Shaping an antibody Fv against the acyl carrier protein MbtL

The site considered here on MbtL, an acyl carrier protein from Actinomycetes, mixes serines and charged side chains with small apolar ones, across helices and both ends of the chain. Covering such a surface is chemically demanding, because each polar group removed from water needs a new partner, while alanine and proline offer little area to grip.

The target sequence is: MTSSPSTVSTTLLSILRDDLNIDLTRVTPDARLVDDVGLDSVAFAVGMVAIEERLGVALSEEELLTCDTVGELEAAIAAKYRDE

The starting Fv is: VH: QVQLVESGGGVVRPGRSLRLSCAASGFTLREHDMNWVRQAPGKGLEWVAYIFAELGTKYYRDSVKGRFTISRDDSKNTLYLQMNSLRTEDTAVYYCARFDAFYDPNGRYVQILDVWGLGTTVTVSS VL: DIVMTQSPLSLSVTPGEPASISCRSSQSLLGSKGKNFLDWYLQKPGHSPQLLIYLASNRFSGVPDRFSGSGSGTEYTLKISRVEAEDVGVYYCMQDLELPLTFGQGTKLEIK

The predicted pose of the binder on its target:
Amino acid sequence: MTSSPSTVSTTLLSILRDDLNIDLTRVTPDARLVDDVGLDSVAFAVGMVAIEERLGVALSEEELLTCDTVGELEAAIAAKYRDE
Amino acid sequence: QVQLVESGGGVVRPGRSLRLSCAASGFTLREHDMNWVRQAPGKGLEWVAYIFAELGTKYYRDSVKGRFTISRDDSKNTLYLQMNSLRTEDTAVYYCARFDAFYDPNGRYVQILDVWGLGTTVTVSS
Amino acid sequence: DIVMTQSPLSLSVTPGEPASISCRSSQSLLGSKGKNFLDWYLQKPGHSPQLLIYLASNRFSGVPDRFSGSGSGTEYTLKISRVEAEDVGVYYCMQDLELPLTFGQGTKLEIK
């Protein structure tokens, strides 16, 4: 099986739960990264390192500034992962 | 073997609702981005709605936004399209289609609509 | 939205002769890593669509080598070196660079 049809979503959820200790019951597409999920700047930096380690992609500061919700972050990561 | 089977089409009057189902077998629906694509009689293919794997972030073409809802039931391995406030221009064969992603032999990331259902026909007429 | 424009919309070909179908996009489909986010599909009469070519030029598994794709940016071409009876149907280009996903109008291929 060479297919990995949604590695971005699965990886993002595992990072939130396992690396950042986020309760996934609070994680919906519309959940705000800071206000609802509770990511501070340190947690955000840890999460981006984990994404780079597992998916080989890094978001620019400009790309991160456009992300307010979990869904927007997922879409930004997915776009960068697709362009690999 | 991987298969998608749509159902729930029919003939309805404008303003009414229908719910389409897409039963998946041979793979776990939740693990794939899924799409609805429609084809009006004698016309080309038109993308309708998208749902991301896992989190289920949803996107719609403008002409159906607010009227149609894509969703899935993971326990039934089934994708849905709830169609409200139907209009005559919604008349079409509706397909569900799976996005599959893989690395090709050259190491390039590829995402394609590799599995399509058989289609279910929706006719909206007065 | 990215508009996909195909030509011709209809094509009648003698068996064994070549066929060529063009697809133009309203903006570049070329990604920063050199991928062209353009796929080709065939819908045979009475069937759902099936993938032929992905990323502009790569044949999908099981697609005969008489099918080839080329192009970059905003201009793409699907060629059939020798048309066979089984090639009858409607050919669509599709971009998947961004949502909404958009298809060309389709090119109906018929046998003379």
């Amino acid at each position: 099986m060479t297919s990995s049809p949604s590695t971005v979503s699965t990886t993002l959820l595992s990072i939130l739960r396992d690396d950042l200790n986020i309760d996934l019951t609070r994680v919906t597409p519309d959940a705000r990264l800071v206000d609802d999920v509770g990511l501070d700047s340190v947690a955000f930096a840890v999460g981006m390192v984990a994404i780079e380690e597992r998916l080989g992609v890094a978001l620019s500061e400009e790309e991160l500034l456009t992300c307010d919700t979990v869904g927007e972050l997922e879409a930004a990561i997915a776009a960068k992962y697709r362009d690999e | 073997q991987v298969q998608l089977v749509e159902s729930g089409g029919g003939v309805v009057r404008p303003g009414r609702s229908l719910r389409l189902s897409c039963a998946a077998s041979g793979f776990t629906l939740r693990e794939h981005d899924m799409n609805w694509v429609r084809q009006a009689p004698g016309k080309g293919l038109e993308w309708v709605a998208y749902i991301f794997a896992e989190l289920g972030t949803k996107y719609y073409r403008d002409s159906v936004k607010g009227r149609f809802t894509i969703s899935r039931d993971d326990s039934k391995n089934t994708l849905y399209l709830q169609m409200n406030s139907l209009r005559t221009e919604d008349t079409a064969v509706y397909y569900c289609a799976r996005f599959d992603a893989f690395y090709d032999p050259n190491g390039r990331y590829v995402q394609i609509l590799d599995v399509w259902g058989l289609g279910t026909t929706v006719t909206v007429s007065s | 939205d990215i508009v996909m424009t195909q030509s011709p919309l209809s094509l009648s070909v003698t068996p064994g002769e070549p066929a060529s179908i063009s697809c133009r996009s309203s903006q570049s489909l070329l990604g920063s890593k050199g991928k062209n986010f353009l796929d080709w599909y065939l819908q045979k009469p009475g069937h759902s669509p099936q993938l032929l070519i992905y990323l502009a030029s790569n044949r999908f598994s099981g697609v005969p080598d008489r099918f080839s794709g080329s192009g970059s940016g905003t201009e793409y071409t699907l060629k059939i070196s020798r048309v066979e009876a089984e090639d009858v149907g409607v050919y669509y280009c599709m971009q998947d660079l961004e949502l909404p996903l958009t298809f060309g109008q389709g090119t109906k291929l018929e046998i003379k």

All structures and effects described here are computed, and none has been confirmed by experiment. Binder residues are marked HC (heavy chain) or LC (light chain), and unmarked residues belong to MbtL. Numbering runs sequentially along each chain and follows no antibody scheme. Each variant is made from, and compared with, the current lead, which is initially the starting Fv.

1. HC p.Thr57Val/LC p.Ser32Tyr replaces a CDR-H2 threonine that rests on Pro29 and hydrogen-bonds to Glu74, and a CDR-L1 serine that bonds to Asp83 through both backbone and side chain. The model suggests that the pair leaves affinity far lower than before. No reliable binding geometry emerges. Losing two small hydroxyl partners for carboxylates is a plausible cause, though the mutations cannot be separated.

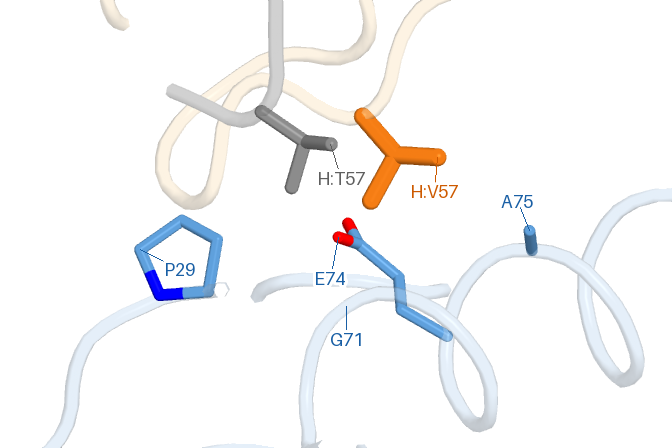
HC p.Thr57Val is shown with the old side chain in gray, the new one in orange, and target residues Pro29, Gly71, Glu74 and Ala75 in blue. The close-ups each come from a single predicted structure, whose polar contacts are dashed; only those that persist from model to model count as bonds in the text.

2. HC p.Tyr109His/LC p.Ser32Leu changes the CDR-H3 tyrosine lying against Tyr81 and Arg82, along with the serine bonded to Asp83. The variant is predicted to bind less avidly than the current lead. It cannot be placed on MbtL with confidence, but histidine offers less packing surface and leucine has no hydroxyl, either of which could matter.

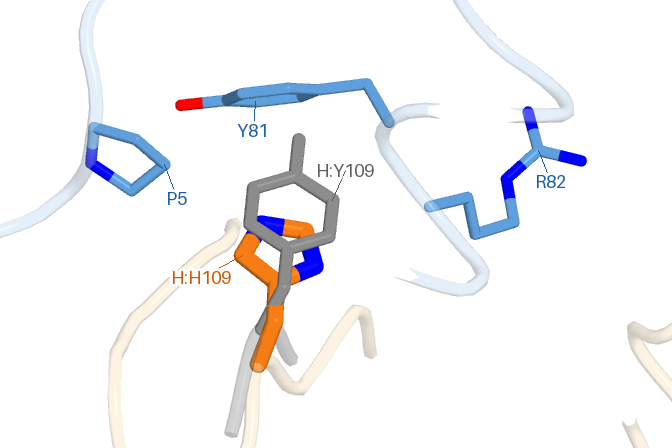
HC p.Tyr109His is shown near Pro5, Tyr81 and Arg82.

3. HC p.Gly56Arg/LC p.Lys35Asn alters a CDR-H2 glycine that grazes Pro29 and a CDR-L1 lysine that bonds to the Arg82 backbone. In the model, the variant behaves as a compromised binder. Its contacts are uncertain; arginine may crowd the loop, or asparagine may be too short to reach the target backbone.

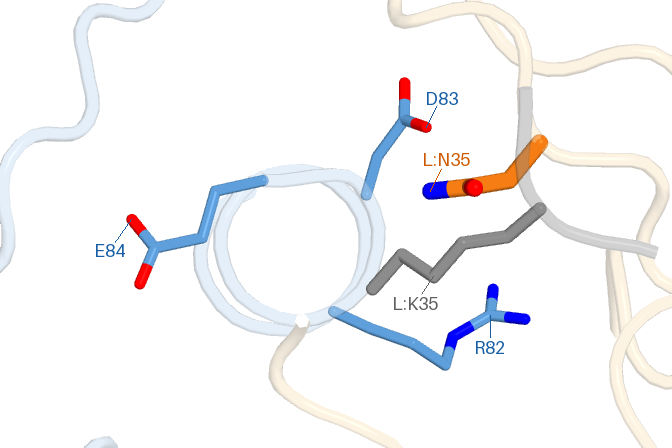
LC p.Lys35Asn is shown beside Arg82, Asp83 and Glu84.

4. HC p.Ala53Ser/HC p.Ala101Asp changes alanines in CDR-H2 and CDR-H3 whose backbones bond to Ser9 and Ser4, respectively. When the pair is modeled, the complex is stabilized, and the variant becomes the current lead. Both bonds persist, HC Ser53 adds one to Ser6, and the HC Asp101 backbone makes a second to Ser4. Elsewhere, the HC Leu55 backbone bonds to Ser9, while HC Phe102 and LC Phe60 meet Met1. Together, the mutations probably satisfy more of the polar N-terminal segment.

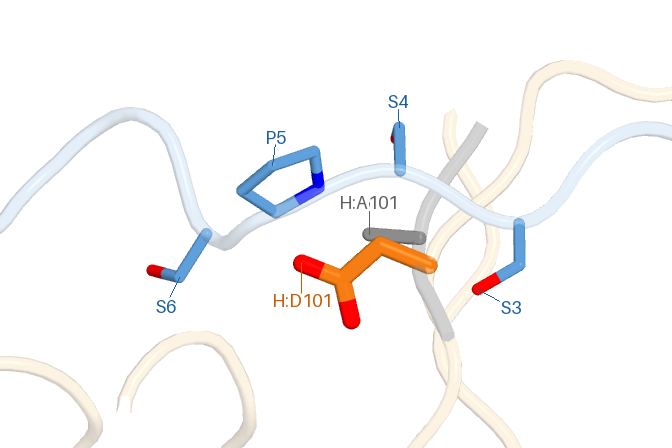
HC p.Ala101Asp is shown alongside Ser3, Ser4, Pro5 and Ser6.

5. HC p.Ser53Thr/HC p.Gln111Glu modifies the serine bonded to Ser6 and Ser9, and a CDR-H3 glutamine that hydrogen-bonds to Arg82. The model suggests that affinity ends up lower than before. The glutamate forms a salt bridge with Arg82, but the threonine merely touches Ser6, and HC Asp101 loses its extra bond to Ser4. The new charge pair apparently fails to compensate for a thinner hydrogen-bond network.

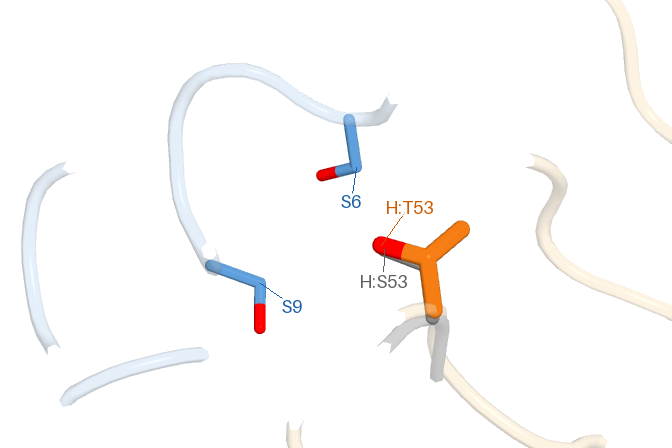
HC p.Ser53Thr is shown with Ser6 and Ser9.

6. HC p.Tyr109Met/LC p.Phe37Glu removes two rings that contact Arg82, the tyrosine also touching Tyr81. The variant is expected to bind less avidly than the current lead. Methionine retains only Tyr81, the CDR-L1 glutamate sits near Asp83, and the bonds from HC Tyr103 to Tyr81 and LC Lys35 to Arg82 disappear. Charge repulsion and lost aromatic packing probably outweigh the contacts gained elsewhere.

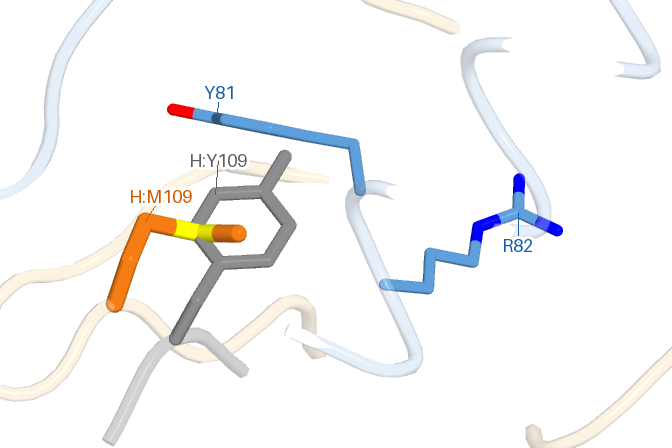
HC p.Tyr109Met is shown next to Tyr81 and Arg82.

7. HC p.Glu31Leu/LC p.Lys35Gly replaces a CDR-H1 glutamate that lies on Pro5 and pairs backbones with Ser6, plus the lysine bonded to Arg82. Computationally, the variant behaves as a severely compromised binder. The model settles on no dependable arrangement. Since a backbone bond need not depend on its side chain, deleting the lysine's reach and loosening CDR-L1 is one possible explanation.

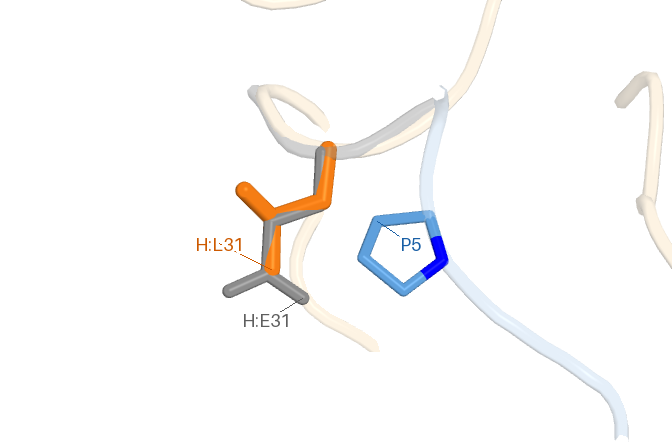
HC p.Glu31Leu is shown near Pro5.

8. LC p.Leu99Phe enlarges a CDR-L3 residue that has no consistent contact with MbtL. When it is modeled, the complex is stabilized, and the mutation is carried forward. Phenylalanine makes no consistent contact either, so the contacts do not explain the gain.

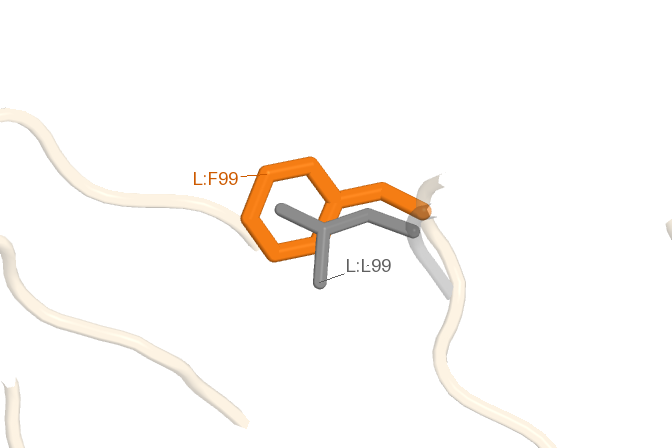
LC p.Leu99Phe is shown with no target residue close enough to draw.

9. HC p.Glu31Ile/HC p.Asp100Tyr changes the glutamate at Pro5 and Ser6, and a CDR-H3 aspartate bonded to Ser3 and the Ser4 backbone. The model suggests that these mutations lower affinity. Isoleucine only brushes the target, tyrosine holds no lasting contact, and the bonds gained by HC Ser53 and HC Asp101 are lost. The replacements seem to disturb the fit along the N-terminal segment.

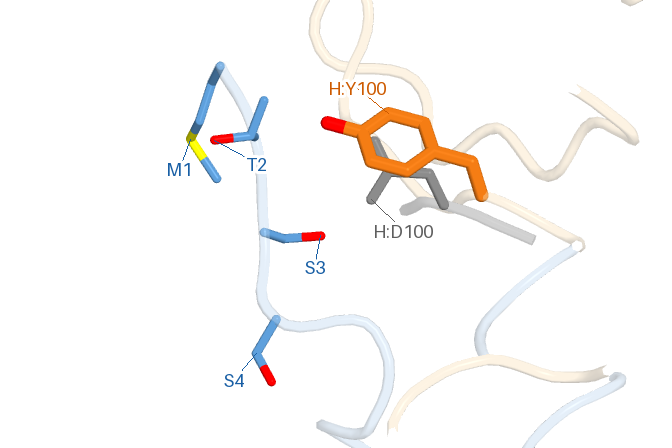
HC p.Asp100Tyr is shown with Met1, Thr2, Ser3 and Ser4.

10. HC p.Tyr59His changes a CDR-H2 ring that rests against Ala75. The variant is predicted to bind less avidly than the current lead. Histidine does not maintain that contact, and HC Leu55 loses its backbone bond to Ser9. The smaller, more polar ring probably covers the alanine methyl poorly.

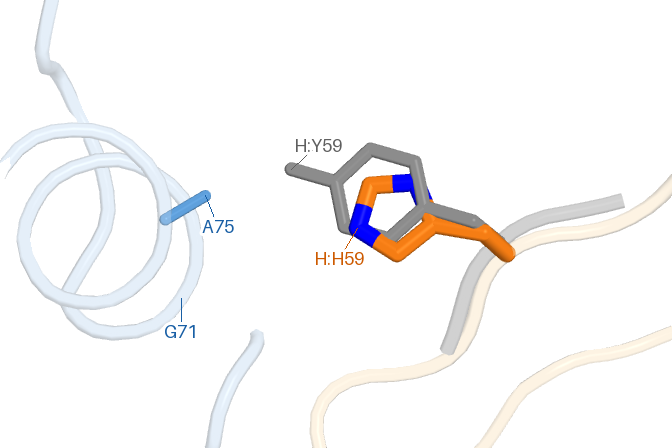
HC p.Tyr59His is shown near Gly71 and Ala75.

11. HC p.Tyr59Thr exchanges the same Ala75-facing ring for a short, branched side chain. In the model, the variant behaves as a compromised binder. The Ala75 contact again lapses, suggesting that a hydroxyl cannot substitute for the reach of tyrosine.

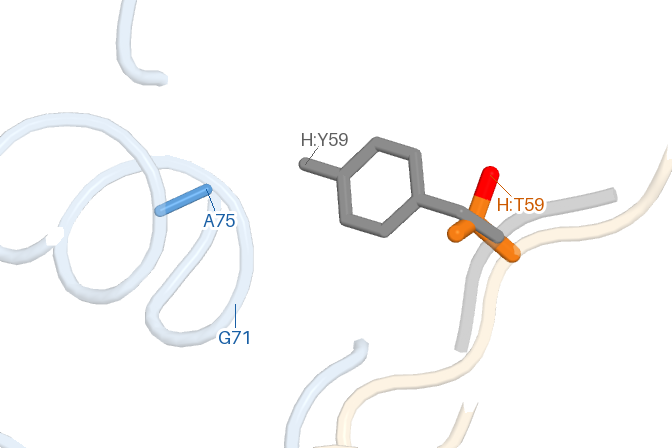
HC p.Tyr59Thr is shown near Gly71 and Ala75.

12. HC p.Phe52Ile/LC p.Gly31Asp alters the CDR-H2 ring spanning Glu74, Ala75 and Ala78, and a CDR-L1 glycine at the edge of Asp83. When the pair is modeled, the complex is strongly destabilized. No trustworthy structure results. Reduced coverage of the helix and repulsion from Asp83 are both reasonable suspects.

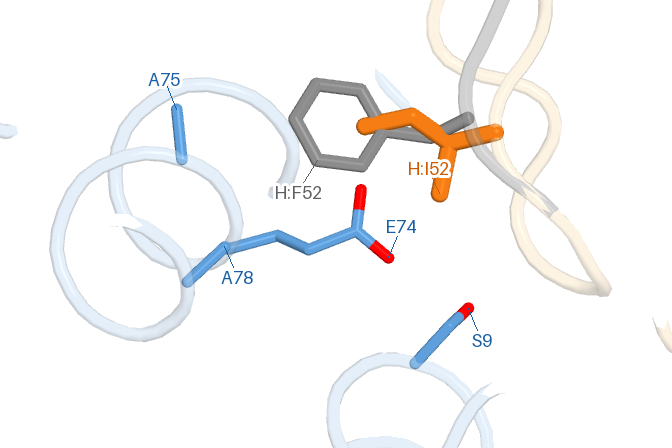
HC p.Phe52Ile is shown with Ser9, Glu74, Ala75 and Ala78.

13. HC p.His32Tyr/LC p.Pro100Ser changes a CDR-H1 histidine that skims Ser3, Ser4 and Pro5, and a CDR-L3 proline without stable target contact. The model suggests that affinity is higher than before, making this the current lead. Tyrosine settles against Pro5. The serine remains unengaged, but neighboring LC Phe99 now covers Ala75, Ala78 and Ala79. Ring packing on proline and a more adaptable CDR-L3 may both contribute.

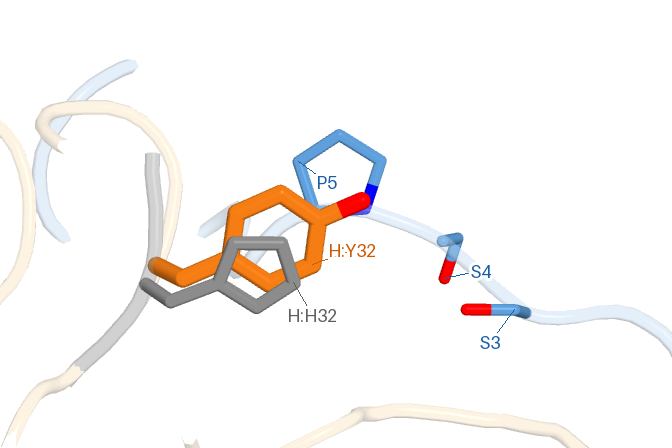
HC p.His32Tyr is shown beside Ser3, Ser4 and Pro5.

14. HC p.Leu55Tyr/LC p.Phe60Val replaces a CDR-H2 leucine that touches Thr28, Pro29 and Glu74 and bonds through its backbone to Ser9, plus the CDR-L2 ring on Met1. The variant is expected to bind far less avidly than the current lead. Tyrosine contacts Ser9, Leu12, Leu13, Val27, Val70 and Glu74 and bonds to the Leu13 backbone, while valine scarcely reaches Met1. The new contacts may not repay the cost of accommodating a larger residue or of uncovering Met1.

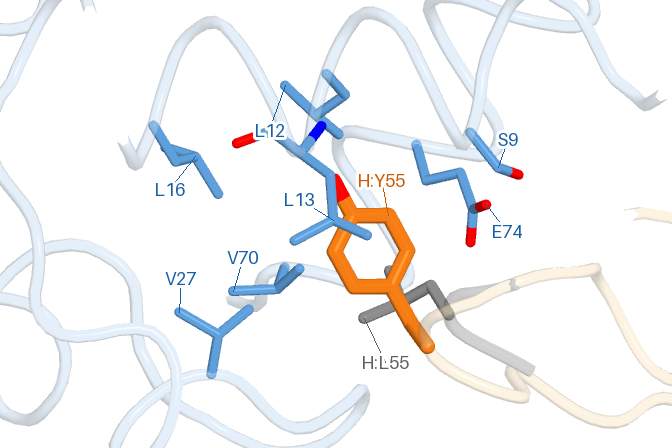
HC p.Leu55Tyr is shown among Ser9, Leu12, Leu13, Val27, Val70 and Glu74.

15. HC p.Glu31Leu/HC p.Phe52Thr changes the glutamate at Pro5 and Ser6 and the ring over Glu74, Ala75 and Ala78. The modeled variant behaves as a compromised binder. Leucine preserves the glutamate's contacts, whereas threonine bonds to Glu74 but leaves both alanines. HC Tyr59 and LC Phe99 also lose alanine contacts, pointing to poorer helix coverage as the likely cause.

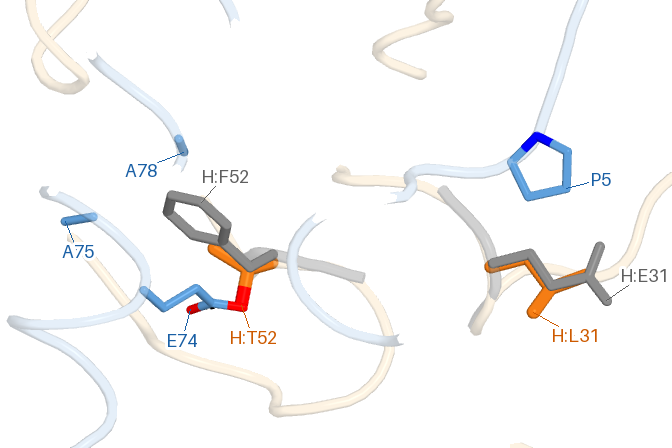
HC p.Glu31Leu/HC p.Phe52Thr is shown with Pro5, Glu74, Ala75 and Ala78.

16. HC p.Arg30Ile/HC p.Ile112Val alters positions in CDR-H1 and CDR-H3 that make no sustained contact with MbtL. When the pair is modeled, the complex is stabilized, and both mutations enter the current lead. Neither new residue engages the target, so the contacts leave this result unexplained.

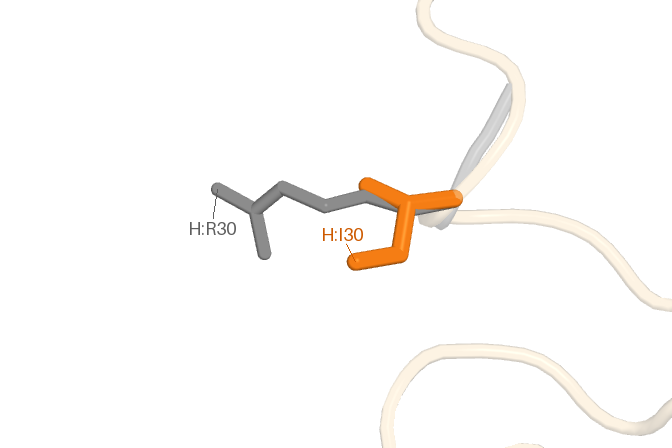
HC p.Arg30Ile is shown with no target residue within drawing distance.

17. HC p.Tyr32Met/HC p.Phe52Asn removes one ring from Ser4 and Pro5 and another from Glu74, Ala75 and Ala78. The model suggests that affinity falls far below its previous level. Methionine makes only glancing contact, and asparagine bonds to Glu74 without covering the alanines. Even with a salt bridge gained between LC Asp96 and Arg82, polar contacts appear unable to replace the aromatic packing.

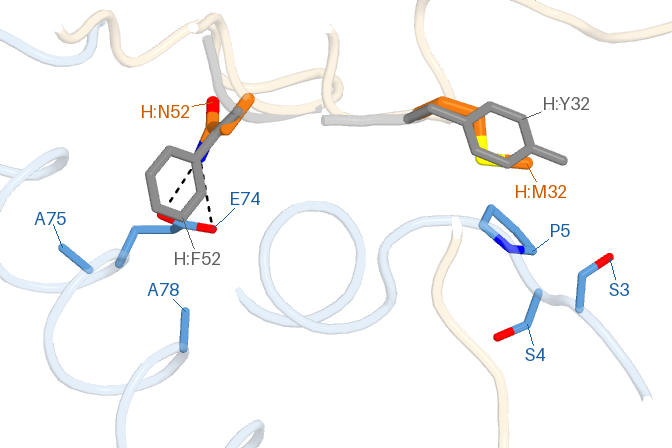
HC p.Tyr32Met/HC p.Phe52Asn is shown with Ser3, Ser4, Pro5, Glu74, Ala75 and Ala78.

The best design overall is variant 16, which has a confidently modeled interface and is predicted to bind far better than the starting Fv. It carries p.Arg30Ile/p.His32Tyr/p.Ala53Ser/p.Ala101Asp/p.Ile112Val in HC and p.Leu99Phe/p.Pro100Ser in LC.

Its sequence is: VH: QVQLVESGGGVVRPGRSLRLSCAASGFTLIEYDMNWVRQAPGKGLEWVAYIFSELGTKYYRDSVKGRFTISRDDSKNTLYLQMNSLRTEDTAVYYCARFDDFYDPNGRYVQVLDVWGLGTTVTVSS VL: DIVMTQSPLSLSVTPGEPASISCRSSQSLLGSKGKNFLDWYLQKPGHSPQLLIYLASNRFSGVPDRFSGSGSGTEYTLKISRVEAEDVGVYYCMQDLEFSLTFGQGTKLEIK

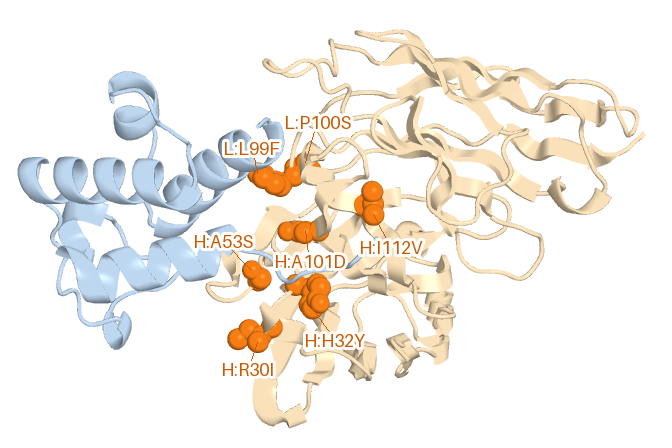
The final complex is shown with MbtL in pale blue, the Fv in pale orange, and side chains that differ from the start as orange spheres.

The predictions favor a binder that matches three parts of MbtL. Along the N-terminal segment, they favor compact polar residues at HC Ser53, HC Asp100 and HC Asp101, backbone pairing from HC Glu31 and HC Asp101, and rings against Pro5 (HC Tyr32) and Met1 (HC Phe102 and LC Phe60). On the helix bearing Ala75, Ala78 and Ala79, they favor aromatic cover from HC Phe52, HC Tyr59 and LC Phe99, flanked by aliphatic HC Leu55 and the HC Thr57 hydroxyl at Glu74. Near the C-terminus, they favor surrounding Arg82 with the rings of HC Tyr109 and LC Phe37 and with hydrogen bonds from HC Gln111 and LC Lys35, while a small hydroxyl at LC Ser32 serves Asp83.

The same predictions argue against trading these rings for smaller side chains, placing acids near Asp83, or enlarging the residues at HC 53, HC 55 and HC 100, although most of that evidence comes from paired mutations. An added hydrogen bond or salt bridge is no assurance of better predicted binding when existing packing or hydrogen bonds are lost along with it.